# Designing a minibinder for a VWA-like domain-containing protein

The target is a VWA-like domain-containing protein from a Gammaproteobacteria bacterium.

Target sequence: MIVAVDTSGSISETEIEQFISEIDAIKSLLRARITLLACDAGLAPDCPWVFESWDEFRLPGNIIGGGGTRFTPVFDWADMQDSAPDLLVYFTDADGPFPQQMPQYPVLWLVKGKTAVPWGQRVQLN

Starting binder: QEPSPNMTPEERKAFFEKYGSEDDYLDALEEARRAARRRNGRSYSPRSIHILAKIREIRRQRRQ

Predicted complex (target, then binder):
Amino acid sequence: MIVAVDTSGSISETEIEQFISEIDAIKSLLRARITLLACDAGLAPDCPWVFESWDEFRLPGNIIGGGGTRFTPVFDWADMQDSAPDLLVYFTDADGPFPQQMPQYPVLWLVKGKTAVPWGQRVQLN
Amino acid sequence: QEPSPNMTPEERKAFFEKYGSEDDYLDALEEARRAARRRNGRSYSPRSIHILAKIREIRRQRRQ
């Protein structure tokens, strides 16, 4: 399972940490290996961070964001892997340009605010 | 924001329209309650249960 977090300046570190904590709480029920990506205008240089199903899911302390919002770099990264993820979960306020084409794997947008997404499944967080 | 046994049918319908499938929500809630018993009763937040329910729905649909 890929988990992507929007690190643009519109989403605070506290909000990202709360999201990470909520995913960590259910991670054992999902029995999921998590590949964490962080993206503002591009992927964070130290991506990815991998958490096995028995590891604590924690936000790495070295993420530098605030550089704008693009979603495409996450999907380009996922498409370059040897196998597709079974699910990609994306935490964002959905305020940026989306890839024009939906990927072949399911995407769940966890959205801060009321902004719609062009495709995939959507949960409003607030 | 959990459903209660005292909800009217109208309230129940509105609650589940907001969260999608009632069956997936109730399954996630039961799974979380079972897991909470193993964690000495520590509960899961409603938002965590909603996220879990949606992921369960997506995984179920992909296997079909």

All structures and outcomes here are computed predictions, not experimental measurements.

## Design 1

What happens to binding of the target when the binder carries R39→L, H50→R, I58→D and R59→I?

Prediction: Binding probably deteriorates, so the starting binder remains the reference, the best design so far.

No reliable bound structure emerges. In the reference, binder I58, on helix 3, rests against target L87, P106, L108 and Q121, and binder R59 hydrogen-bonds to the backbone of target L30. The other two positions contribute little contact. Putting a charged aspartate on that largely nonpolar patch is a plausible cost, though the four swaps cannot be separated.

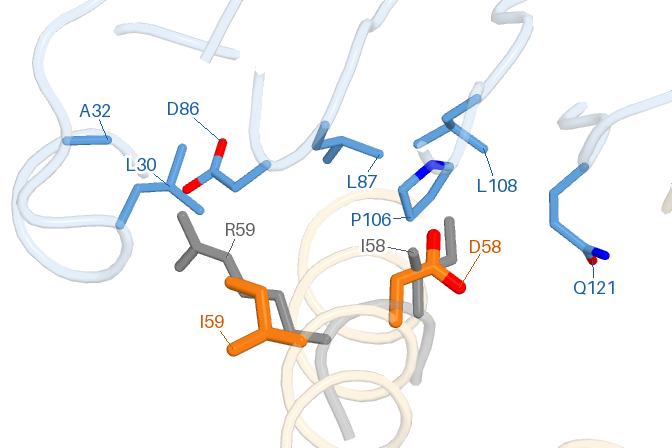
I58→D and R59→I near target L30, D86, L87, P106 and L108, with old side chains gray, new ones orange and target residues blue. Only one of the repeated predictions is pictured each time, with dashes for its possible hydrogen bonds; some don't hold up in repeat predictions, and the text doesn't count them.

## Design 2

True or false: the R47→L variant would outperform the reference in binding the target.

Prediction: False, the two would roughly tie, and R47 stays.

On helix 3, the arginine forms a salt bridge with target E22 and a hydrogen bond to the backbone of target L125. Leucine gives up both but still packs against both residues. Binder S45 and S48 gain hydrogen bonds to target E22, which may compensate.

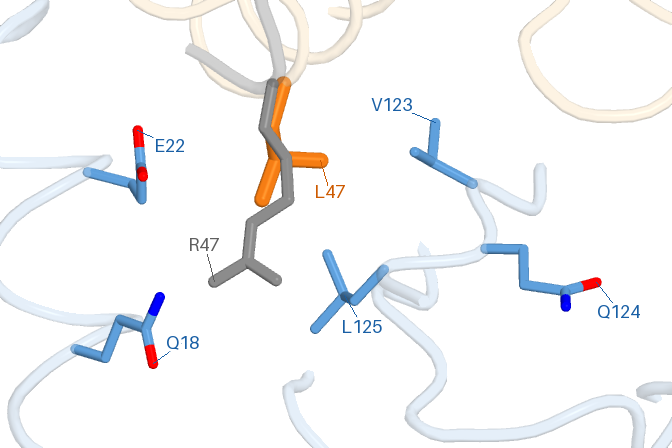
R47→L beside target E22 and L125.

## Design 3

If you tried A35→V, I51→M, L52→R and R59→Y in the binder, what outcome for binding would you anticipate?

Prediction: A decline, so none is kept.

The variant's placement on the target is uncertain. In the reference, binder A35 meets target L29, I51 meets target I23, I26 and L110, and L52 meets target I26 and L30, while R59 bonds to that leucine's backbone. Charge at position 52 or altered shapes nearby could spoil this hydrophobic fit, but no single swap can be blamed.

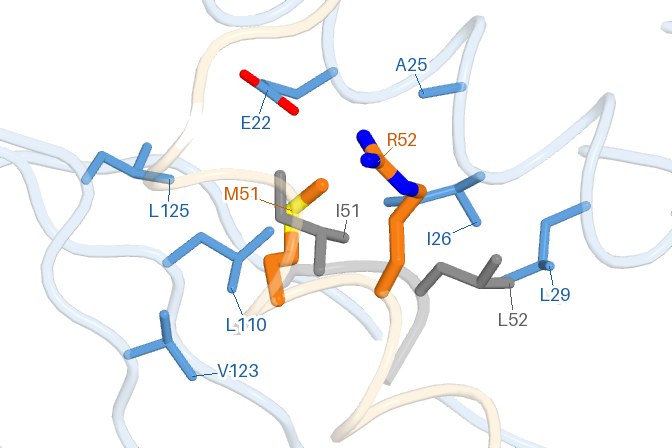
I51→M and L52→R near target I26, L29 and L110.

## Design 4

Can N6→D, S48→R, I51→L and K54→F together be regarded as beneficial for engagement of the target?

Prediction: No, the set is detrimental and is dropped.

Again the model finds no convincing bound arrangement. Binder N6 has no stable contact in the reference, and S48 only grazes target E22 and I26, so arginine may be too large there. The other swaps disturb I51 and K54, the latter lying against target L108 and V123. Any of these could contribute.

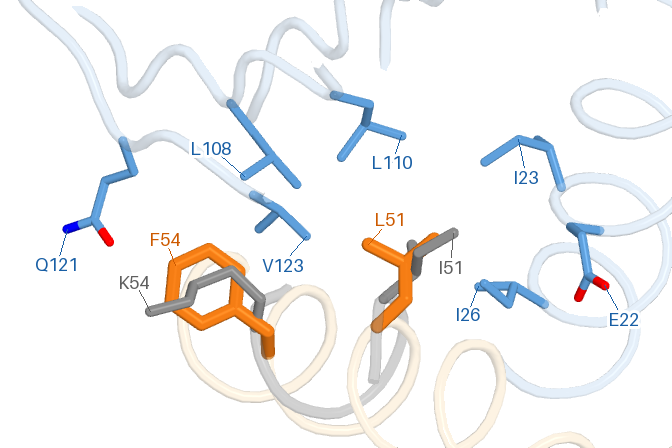
I51→L and K54→F near target I26, L108, L110 and V123.

## Design 5

Should the Y44→H variant be considered a downgrade from the reference?

Prediction: No, it is essentially a lateral move, and Y44 stays.

The loop tyrosine covers target A25 and L29. Histidine is smaller and more polar, and the variant cannot be placed on the target with confidence, so the tie is weak evidence that it does the same job.

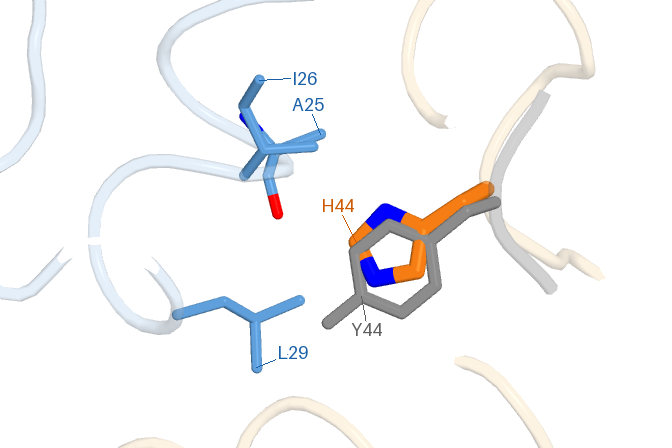
Y44→H beside target A25, I26 and L29.

## Design 6

Were the binder to carry P3→L, G20→V, S48→A and H50→F, how would it fare against the target?

Prediction: Likely better than the reference, which it replaces.

On helix 3, F50 packs against target V123, where histidine made no lasting contact, and A48 settles against target E22, which serine only brushed. In the loops, L3 just reaches target L125 and N126, while V20 stays clear. Binder E2, S45 and L52 gain contacts, and I51 loses target I23. The added nonpolar packing may explain the gain, but the credit belongs to the group.

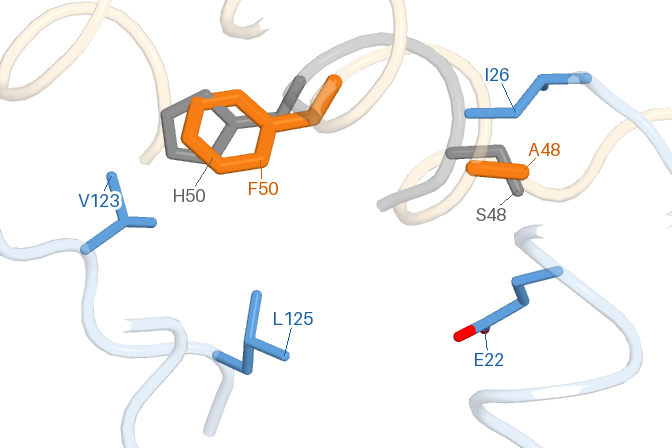
S48→A and H50→F near target E22, I26, V123 and L125.

## Design 7

What happens to binding when the binder carries E17→L?

Prediction: Binding probably improves, and this becomes the reference.

Neither side chain at this helix 1 position holds a contact with the target, and binder S45 even loses its hydrogen bond to target E22. The contacts do not explain the gain. Leucine may support the binder's own fold.

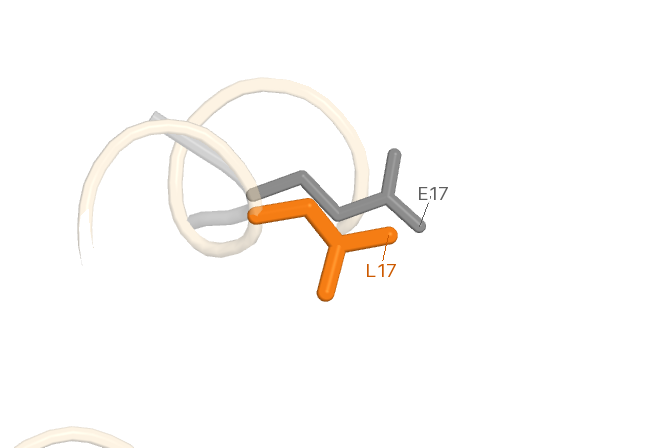
E17→L, with no target residue close enough to draw.

## Design 8

True or false: the L3→T variant would bind the target better than the reference.

Prediction: False, they would be about equal, so L3 remains.

In the current reference, L3 lies against L125 and N126 at the target's C-terminus. The smaller, more polar threonine loses those contacts at no clear cost, suggesting that they are peripheral.

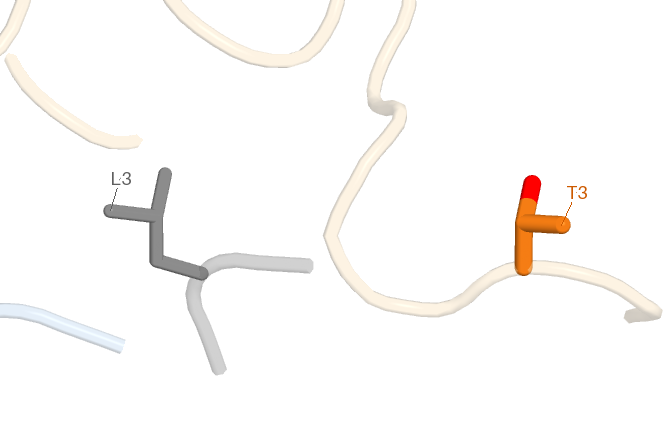
L3→T, with the old binder laid onto the new pose and no target residue close enough to draw.

## Design 9

If you tried L3→R, what would you anticipate for binding?

Prediction: Essentially no change, and the reference stands.

Arginine also fails to hold target L125 and N126, and binder F50 slips off target L125. With both a small polar and a long charged side chain tolerated, this loop position appears permissive.

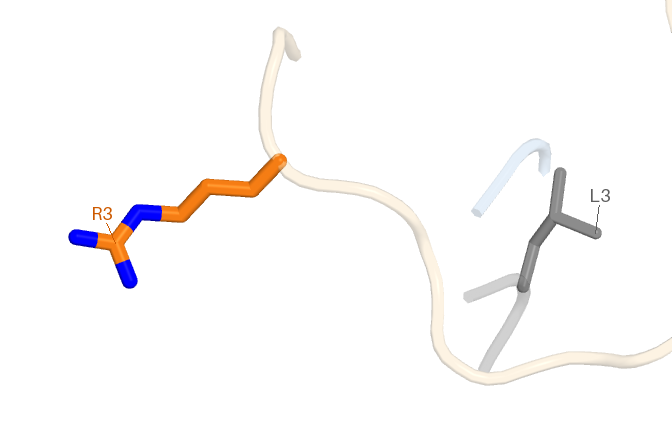
L3→R, with the old binder laid onto the new pose and no target residue close enough to draw.

## Design 10

Can D24→A be regarded as beneficial for engaging the target?

Prediction: Yes, it is beneficial and is carried forward.

Position 24, on helix 2, makes no steady contact with the target before or after. Alanine generally favors helices more than aspartate does, so a steadier helix is one possible reason, though the contacts offer no explanation.

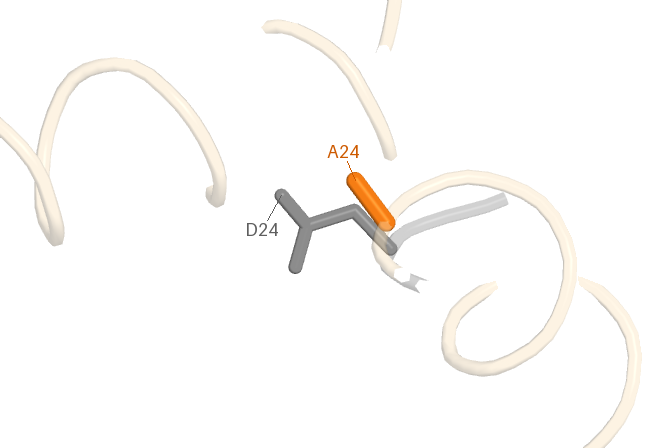
D24→A, with no target residue close enough to draw.

## Design 11

Would the R62→S variant count as a downgrade from the reference?

Prediction: No, it is about level, and R62 is retained.

Near the end of helix 3, arginine hydrogen-bonds to the backbone of target D86 and leans on target P106. Serine loses the bond and only skims the proline. These contacts at the interface's edge seem to add little.

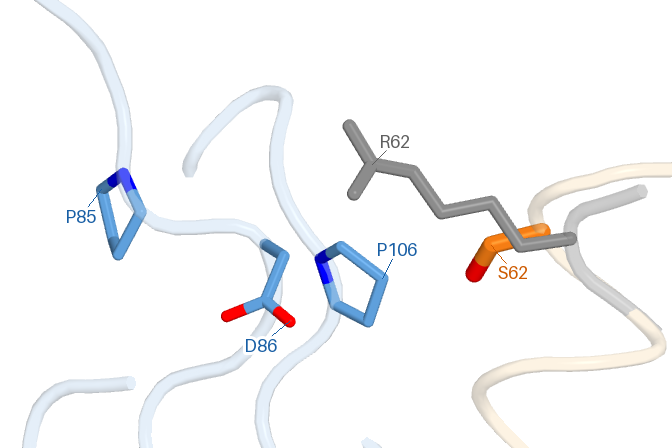
R62→S near target P85, D86 and P106.

## Design 12

Were the binder to carry Q61→L, how would it fare against the target?

Prediction: Likely on par with the reference, which is unchanged.

The glutamine, on helix 3, hydrogen-bonds to target Q121. Leucine's side chain cannot, and finds no other partner. An exposed hydrogen bond competes with water, which may be why losing it costs so little.

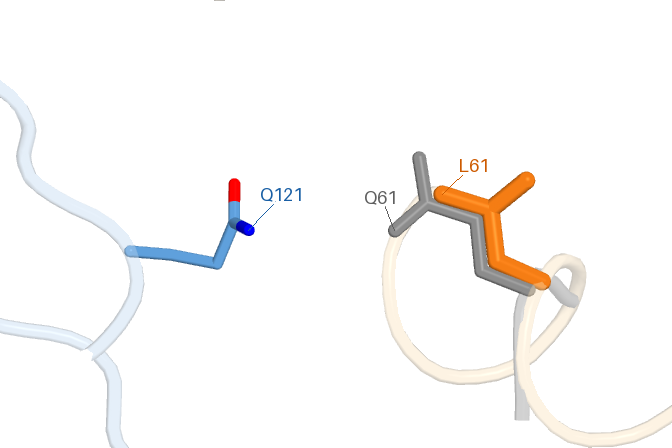
Q61→L beside target Q121.

## Design 13

What happens to binding when the binder carries R47→K?

Prediction: Binding probably deteriorates sharply, so the swap is rejected.

Lysine keeps the charge and still touches target E22, but loses both the salt bridge and the packing on target L125. Binder I51 also leaves target L125, while L3 and F15 lose target N126 and Q124. New contacts from binder S45 and I51 to target E22 and I23 do not make up for this.

Leucine, which tied in an earlier background, preserved the L125 contact. Holding that end of the target may therefore matter more than charge alone.

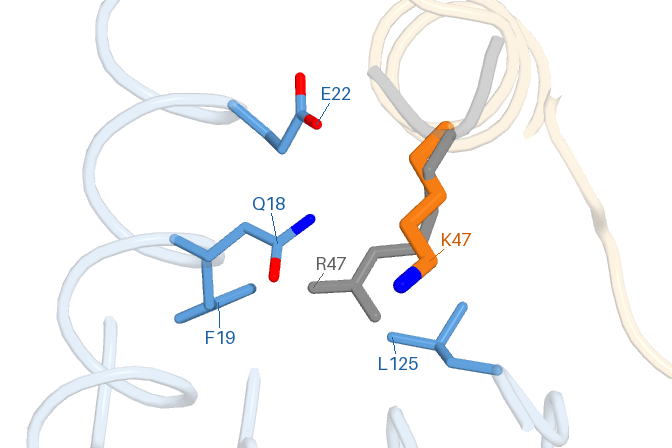
R47→K near target Q18, F19, E22 and L125.

## Design 14

True or false: a variant with F15→T and Y19→I would outperform the reference in binding.

Prediction: False, it would fall far behind, and both swaps are discarded.

On helix 1, F15 packs against target Q124, and Y19 against target V123 and Q124. Threonine loses contact, and isoleucine only grazes V123. Binder L3, F50 and I51 also lose contacts with the target's last two residues. The broad rings probably help secure this segment, though their separate shares are unknown.

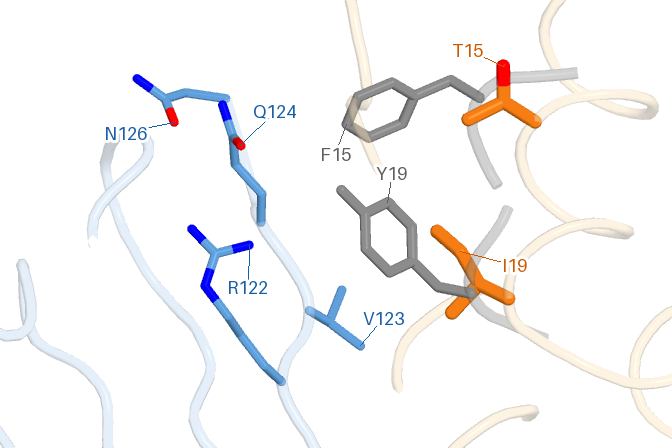
Y19→I and F15→T near target R122, V123, Q124 and N126.

## Design 15

If you tried E31→D and Y44→F, what outcome for binding would you anticipate?

Prediction: A decline, leaving the reference in place.

Phenylalanine keeps the tyrosine's contacts with target A25, I26 and L29. On helix 2, the shorter aspartate scarcely reaches target L29, where glutamate packed, and binder F50 loses target L125. Shorter reach, aspartate's weaker helix preference or the missing hydroxyl could each be responsible.

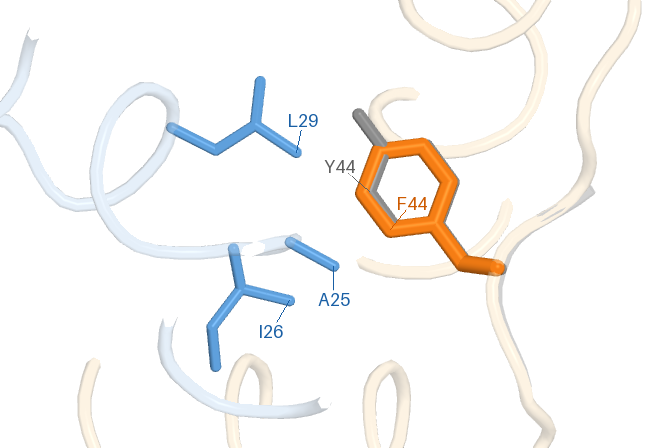
Y44→F beside target A25, I26 and L29.

## Design 16

Can S43→P and R59→Y be regarded as beneficial for engagement of the target?

Prediction: Yes, the pair is beneficial and gives the new reference.

Binder R59 forms a salt bridge with target D86 and bonds to the backbone of target L30. Tyrosine instead hydrogen-bonds to D86 and packs against both it and target L87, serving a polar and a nonpolar neighbor at once. Binder R56 gains target L30, while L52 loses target L29.

Position 43 stays out of contact, but proline may stiffen its loop, so neither swap earns sole credit. R59→Y also appears in design 3, where its companions may have masked a benefit.

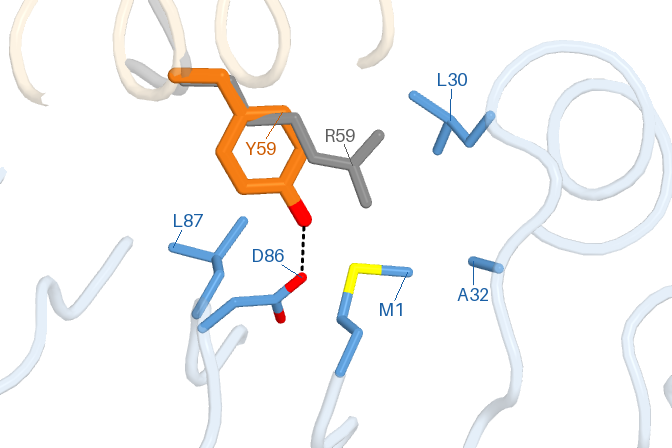
R59→Y near target L30, D86 and L87.

## Design 17

Should the R62→L variant be considered a downgrade from the reference?

Prediction: No, it is another lateral move, and R62 stays.

Leucine rests on target P106 just as arginine does. Together with the serine result, this suggests that neither charge nor bulk is important here.

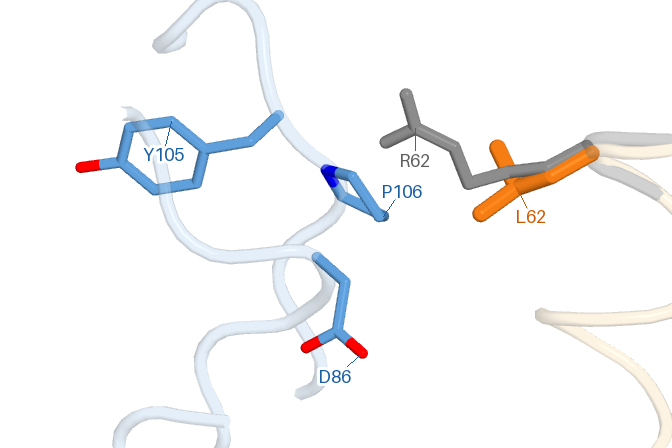
R62→L near target D86, Y105 and P106.

## Design 18

Were the binder to carry E31→G and A35→S, how would it fare against the target?

Prediction: Likely much worse than the reference, so neither swap is kept.

Local contacts hardly change: position 31 brushes target L29 and position 35 packs against it, before and after. Elsewhere, binder L52 regains target L29, R56 loses target L30, and L3 loses a backbone hydrogen bond to target N126. Both new residues favor helices less than the old ones, so a weakened helix 2 may account for a drop that the local contacts do not.

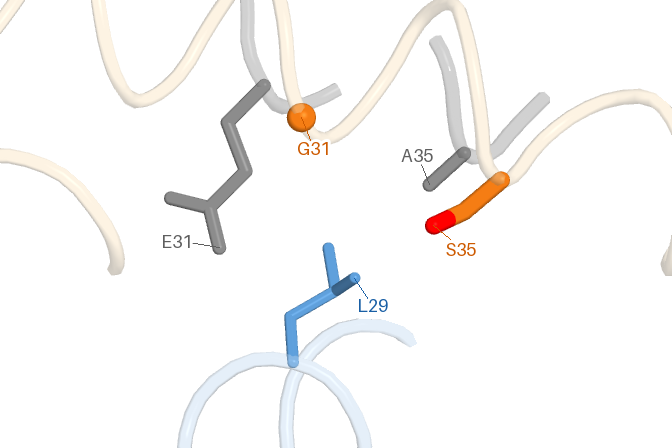
A35→S and E31→G beside target L29.

## What this target wants from a binder

The best overall is design 16, predicted to bind far better than the starting binder and modelled with a confident interface. It carries P3→L, E17→L, G20→V, D24→A, S43→P, S48→A, H50→F and R59→Y.

Final binder: QELSPNMTPEERKAFFLKYVSEDAYLDALEEARRAARRRNGRPYSPRAIFILAKIREIYRQRRQ

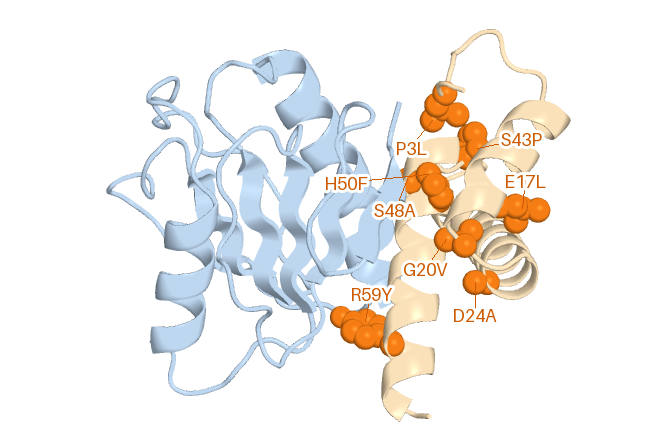
The whole final complex, with the target pale blue, the binder pale orange and side chains that differ from the start as orange spheres.

The predictions favor a hydrophobic face on helix 3, with binder I51, L52, I55 and I58 covering target I26, L30, L87, P106, L108 and L110. Alongside it, small A35 and aromatic Y44 meet target L29, and small A48 fits against target E22.

They also favor a firm hold on the target's C-terminal segment, through aromatic side chains at binder positions 15, 19 and 50. Binder R47 links target E22 to L125, K54 lies across target L108, Q121 and V123, and Y59 offers a hydroxyl to target D86 and a ring to L87. Away from the interface, L17 and A24 each help, while positions 3, 61 and 62 tolerate the alternatives tried.

The clearest single swap to avoid is lysine at position 47. Results from combined swaps also argue against shrinking the helix 1 aromatics, putting charge into the hydrophobic face, and placing poor helix formers at positions 31 and 35.